Q: The target is a DUF2283 domain-containing protein, with this sequence: MRRDYFELDVTNVDWVENDGDPSKPNVVIEFTGAAAELEERLTDRSGNLLDESEVDAALRLTDDLDDPDAGGVVAVTNRITGEFVLELNEDADDVLKFVRAARRYGEATGDDGRYRVEIRVDGEELAVYEKATFLVYSEDGDLLRSHSLIPSGIEL

The starting minibinder is: SAFMRLVEYISAETGLPEIEVRMDIIFKFGLFEELKEAYEVYERAGLLEEYYRWALERYREAMR

A: Every structure and binding outcome here comes from computation, not from measurement.

Q: Would leucine in place of the binder's Arg22 be worth keeping?

A: No, predicted binding declines sharply. Arg22, in the second helix, forms a salt bridge with target Asp56 and lies against target Arg79 despite their like charges. With leucine, the binder cannot be placed reliably, so its new contacts are unknown. Losing the charge that pairs with Asp56 is a plausible cause.

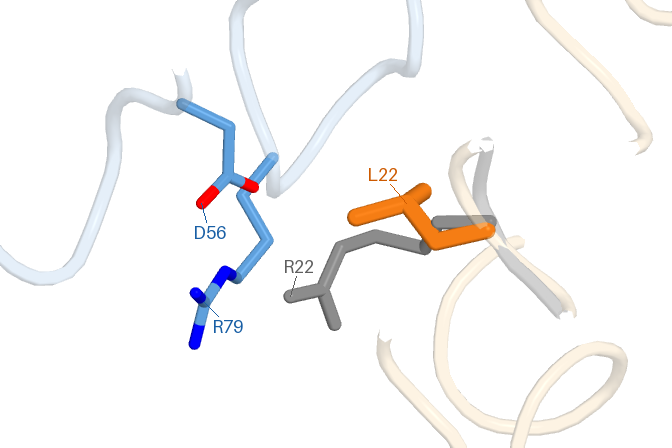
Leucine in place of Arg22 near target Asp56 and Arg79, with the old side chain gray, the new one orange and target residues blue. In every panel, a dashed line is a polar contact in that particular model; the discussion ignores those that don't recur across predictions.

Q: Does leucine in place of Ile10 strengthen or weaken the complex?

A: It is predicted to strengthen it greatly, and this candidate becomes the parent sequence for further replacements. Neither side chain, in the first helix, touches the target steadily. Elsewhere, binder Glu20 and Asp24 gain hydrogen bonds to target Tyr137, while binder Ile19, Phe27 and Phe32 each give up some contact. Leucine may shift how the helices fit together, though that is an inference.

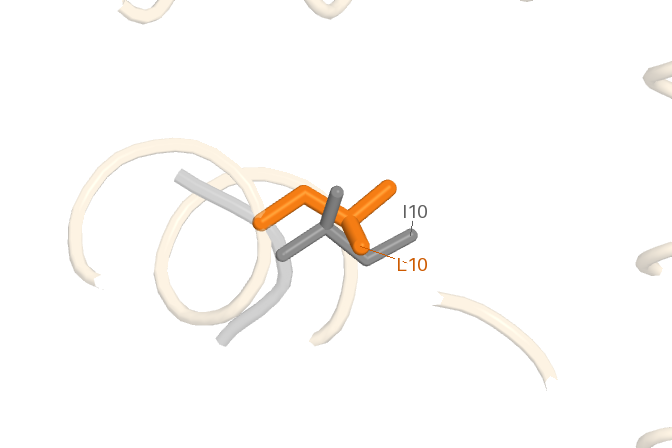
Leucine in place of Ile10, with no target residue near enough to draw.

Q: Suppose I claim that valine in place of Phe27 binds better than the parent sequence. Do you agree?

A: I disagree; it is predicted to bind far worse. Phe27, at the end of the second helix, rests against target Ala58, Arg60, Ala75, Phe84 and Tyr137. Valine reaches only Arg60 and Tyr137, and binder Glu20 loses its backbone hydrogen bond to Tyr137. Valine seems too small for this largely nonpolar patch.

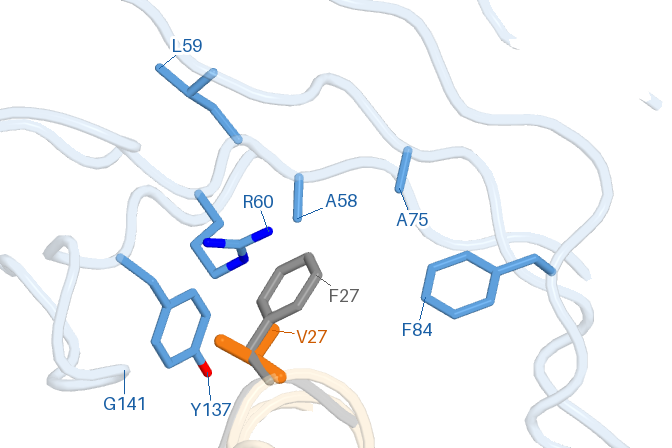
Valine in place of Phe27, among target residues including Ala58, Arg60, Ala75, Phe84 and Tyr137.

Q: In short, what is the expected effect of serine in place of Glu20?

A: It is expected to diminish binding greatly. From the second helix, Glu20 forms a salt bridge with target Arg145, touches target Leu143 and hydrogen-bonds through its backbone to target Tyr137. Serine merely grazes the target, probably because it lacks the reach and charge. New contacts from binder Pro17 to target Glu155 and Leu156 do not compensate.

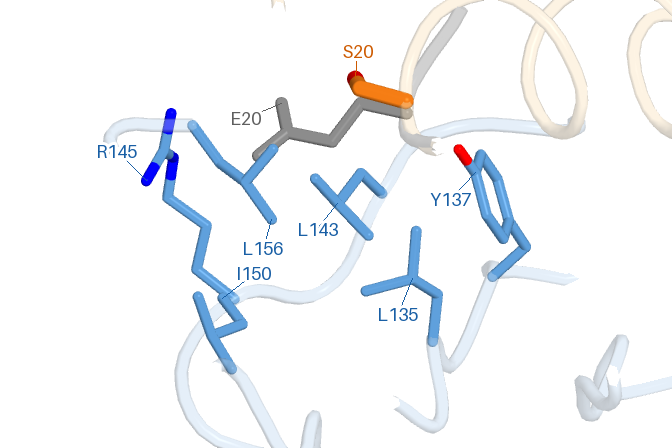
Serine in place of Glu20, near target Tyr137, Leu143 and Arg145.

Q: Would you estimate that tyrosine in place of Lys28 improves, impairs or maintains binding?

A: It likely impairs it severely. Lys28, in the loop after the second helix, makes a salt bridge with target Asp142 and a hydrogen bond to the backbone of target Asp140. Tyrosine loses both and only brushes target Arg60 and Asp140. This acidic target loop appears to suit a flexible, positive side chain.

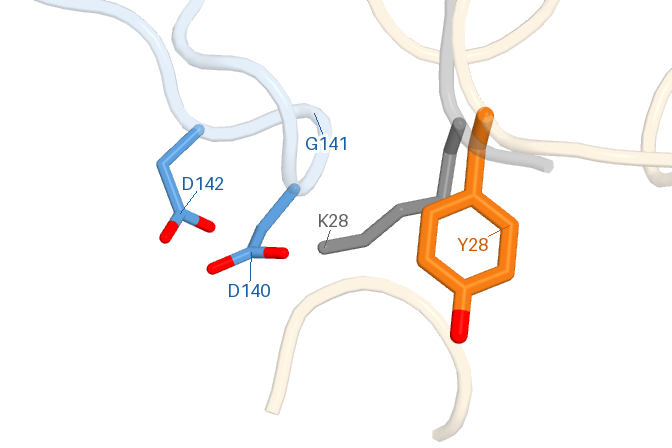
Tyrosine in place of Lys28, beside target Asp140, Gly141 and Asp142.

Q: If proline in place of Phe29 were adopted, would it be worth keeping?

A: Yes, predicted binding improves, and the parent sequence now carries both Leu10 and Pro29. Phenylalanine at this loop position has no lasting contact with the target, whereas proline sits against target Asp140. Proline also restricts the backbone, which may steady the loop that presents binder Lys28.

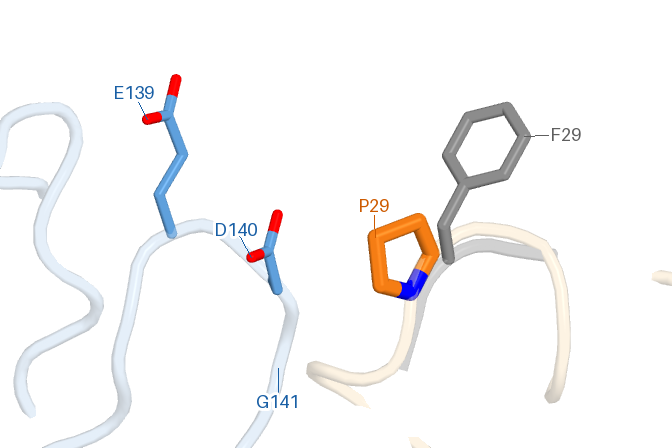
Proline in place of Phe29, beside target Glu139, Asp140 and Gly141.

Q: In this new parent sequence, does valine in place of Phe27 strengthen or weaken the complex?

A: It weakens the modelled complex. Valine again keeps target Arg60 and Tyr137 but loses Ala58, Ala75 and Phe84. The backbone bond from binder Glu20 to Tyr137 also goes, and binder Ile19 parts from target Thr133. The large ring seems to matter with either version of the neighboring loop.

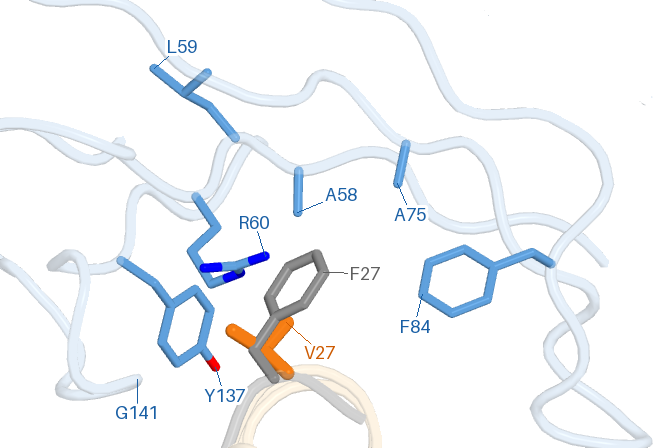
Valine in place of Phe27, with target Ala58, Arg60, Ala75, Phe84 and Tyr137 nearby.

Q: My next claim is that proline in place of Asp24 makes a better binder. Agree or disagree?

A: Disagree; computed binding is much worse. Asp24, in the second helix, hydrogen-bonds to target Tyr137 through both backbone and side chain. Proline still touches that tyrosine but makes neither bond, and binder Glu20 loses its backbone bond to it, along with contact with target Leu143. Proline has no amide hydrogen or polar side chain to offer, and it may also distort the helix.

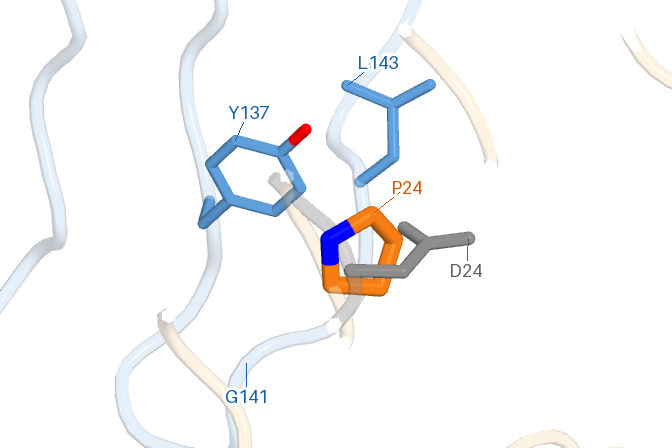
Proline in place of Asp24, near target Tyr137, Gly141 and Leu143.

Q: What effect should I expect from arginine in place of Met23?

A: Expect a large loss of binding. Met23, midway along the second helix, nestles against target Asp56, Leu135 and Tyr137. The arginine candidate has no trustworthy predicted arrangement on the target, so any explanation is tentative. Burying a bulky charged group beside Leu135 and Tyr137 may cost more than pairing with Asp56 could repay.

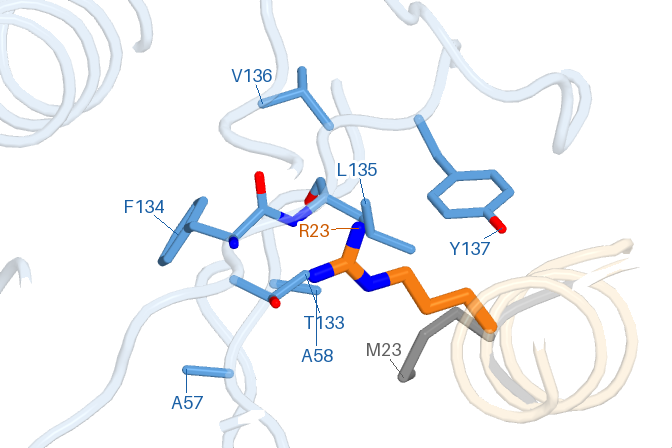
Arginine in place of Met23, overlaid on the parent sequence's pose, near target Ala58, Thr133, Leu135 and Tyr137.

Q: Is valine in place of Met23 likely to improve, impair or maintain binding?

A: It likely maintains it, and the parent sequence keeps methionine. Valine loses target Asp56 but still meets Leu135 and Tyr137. Meanwhile, binder Phe3 reaches target Arg79, and binder Phe27 adds contact with target Leu59 and a backbone hydrogen bond to target Arg60. Set beside arginine, this suggests that nonpolar character matters more here than length.

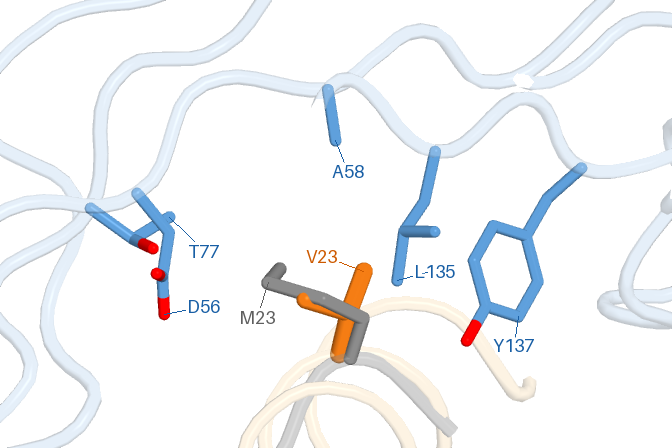
Valine in place of Met23, near target Asp56, Leu135 and Tyr137.

Q: Would valine in place of Ile19 be worth adopting?

A: Not especially; predicted binding barely changes, so isoleucine stays. Early in the second helix, Ile19 touches target Asp56, Thr133 and Glu155, and its backbone hydrogen-bonds to Glu155. Valine, similarly branched but a carbon smaller, preserves everything except the Asp56 contact, which appears dispensable.

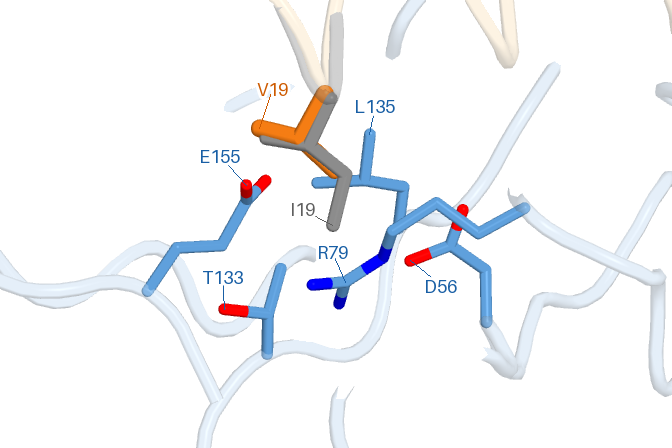
Valine in place of Ile19, near target Asp56, Thr133 and Glu155.

Q: Does lysine in place of Glu18 make the complex stronger or weaker?

A: Neither, by prediction, and it is not carried forward. Glu18, at the start of the second helix, only skims target Glu155. Lysine leans on target Leu156, and binder Ile19 picks up target Leu135. Neither glutamate nor lysine forms a salt bridge with the target, which may be why reversing the charge matters so little.

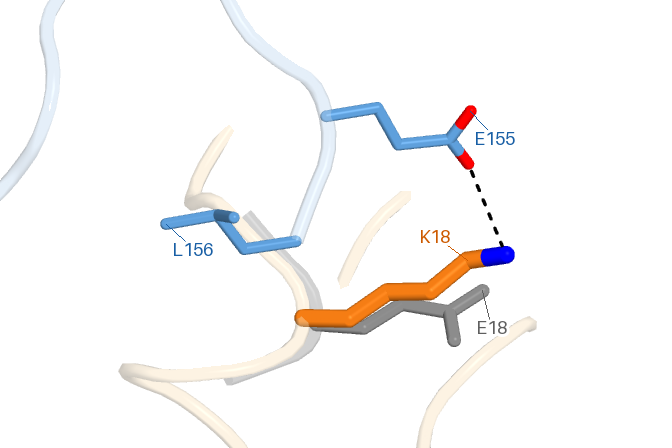
Lysine in place of Glu18, beside target Glu155 and Leu156.

Q: Would you agree that aspartate in place of Arg22 binds better than the parent sequence?

A: No, it is predicted to bind far worse. In this parent sequence, Arg22 forms salt bridges with target Asp56 and Glu155. Aspartate pairs with target Arg79 instead, but gives up those bridges and puts a negative charge near Asp56. As with leucine, the likely problem is removing a positive partner for the target's acidic groups.

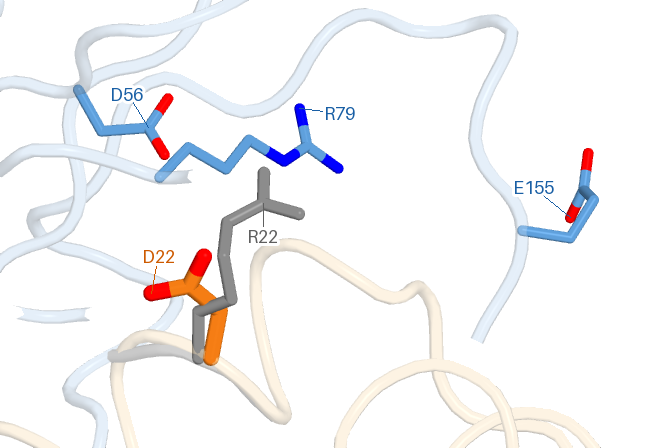
Aspartate in place of Arg22, near target Asp56, Arg79 and Glu155.

Q: Briefly, how is serine in place of Asp24 expected to affect binding?

A: It is expected to diminish it. Serine hardly reaches target Tyr137, and the hydrogen bonds to that residue from binder positions 24 and 20 disappear. Proline loses the same bonds, which suggests that this network matters in its own right, apart from any kink in the helix.

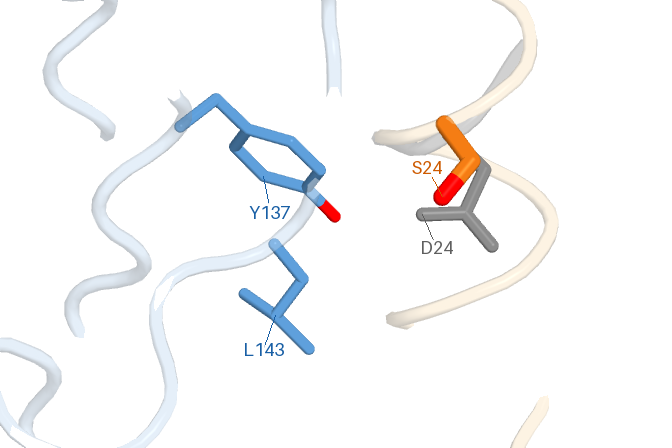
Serine in place of Asp24, near target Tyr137 and Leu143.

Q: What is your estimate for tyrosine in place of Phe3: improved, impaired or maintained binding?

A: Likely maintained, and phenylalanine stays. From the first helix, Phe3 lies over target Thr81 and Gly82. Tyrosine keeps these and adds target Ile80, while binder Lys36 loses its salt bridge with target Glu83. Either ring seems to suit this target loop, and the gain and loss may offset each other.

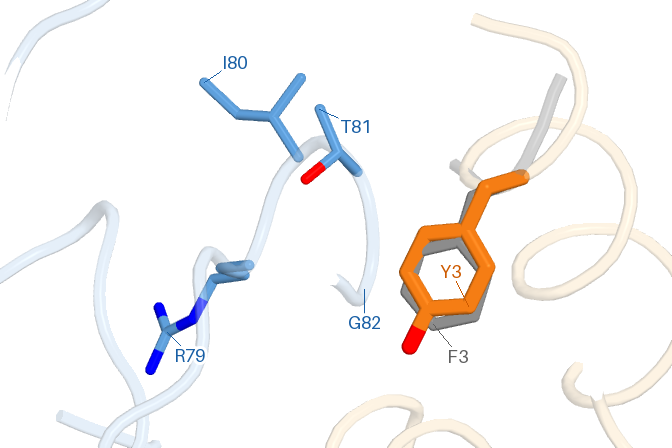
Tyrosine in place of Phe3, beside target Arg79, Ile80, Thr81 and Gly82.

Q: With Pro29 now present, would serine in place of Glu20 be worth keeping?

A: No, predicted binding declines. Serine retains the backbone hydrogen bond to target Tyr137 this time, but still loses target Leu143 and the salt bridge with target Arg145. Binder Pro17 gains contacts with target Ile154 and Glu155 without making up the difference. That points to the glutamate side chain itself as useful.

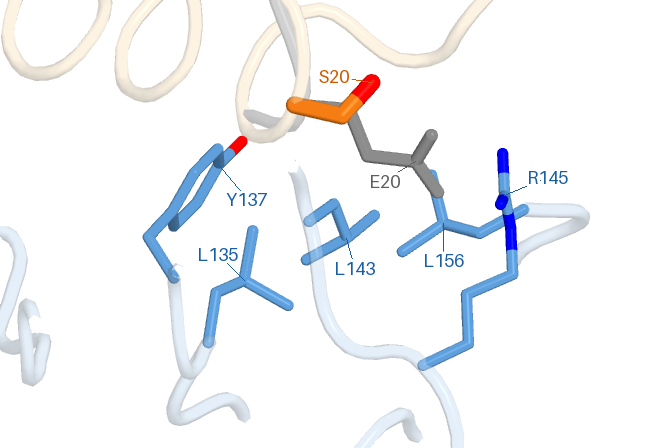
Serine in place of Glu20, with target Leu135, Tyr137, Leu143, Arg145 and Leu156.

Q: Which candidate is best overall?

A: The one with leucine in place of Ile10 and proline in place of Phe29. It is predicted to bind far better than the starting design, and its interface is modelled with confidence. Its sequence is: SAFMRLVEYLSAETGLPEIEVRMDIIFKPGLFEELKEAYEVYERAGLLEEYYRWALERYREAMR

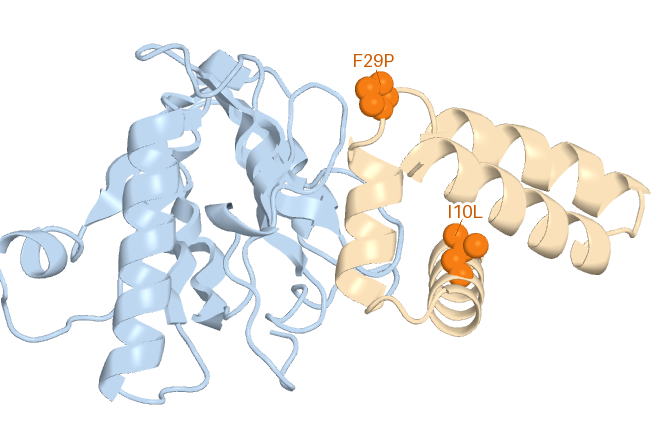
The whole final complex, with the target pale blue, the binder pale orange, and binder Leu10 and Pro29 as orange spheres.

Q: What does this target want from a binder?

A: The predictions favor an interface carried by the binder's second helix and the loop after it. At its center are a large aromatic ring at position 27, reaching target Ala58, Ala75 and Phe84, and a nonpolar side chain at 23, either methionine or valine, against target Leu135 and Tyr137. Binder Ile26 adjoins them, though no replacement tests it.

Around that center, they favor matched polar partners: binder Glu20 with target Arg145, binder Arg22 with target Asp56 and Glu155, binder Asp24 with target Tyr137, and binder Lys28 with target Asp142. They also favor proline at 29 and leucine at 10, the latter without any steady target contact. Binder positions 3, 18 and 19 tolerate the replacements tried.

For predicted binding, the things to avoid are shrinking the binder's Phe27, putting arginine at 23, removing or reversing the positive charge at 22, trading Lys28 for a neutral ring, and giving up the acidic side chains at 20 or 24.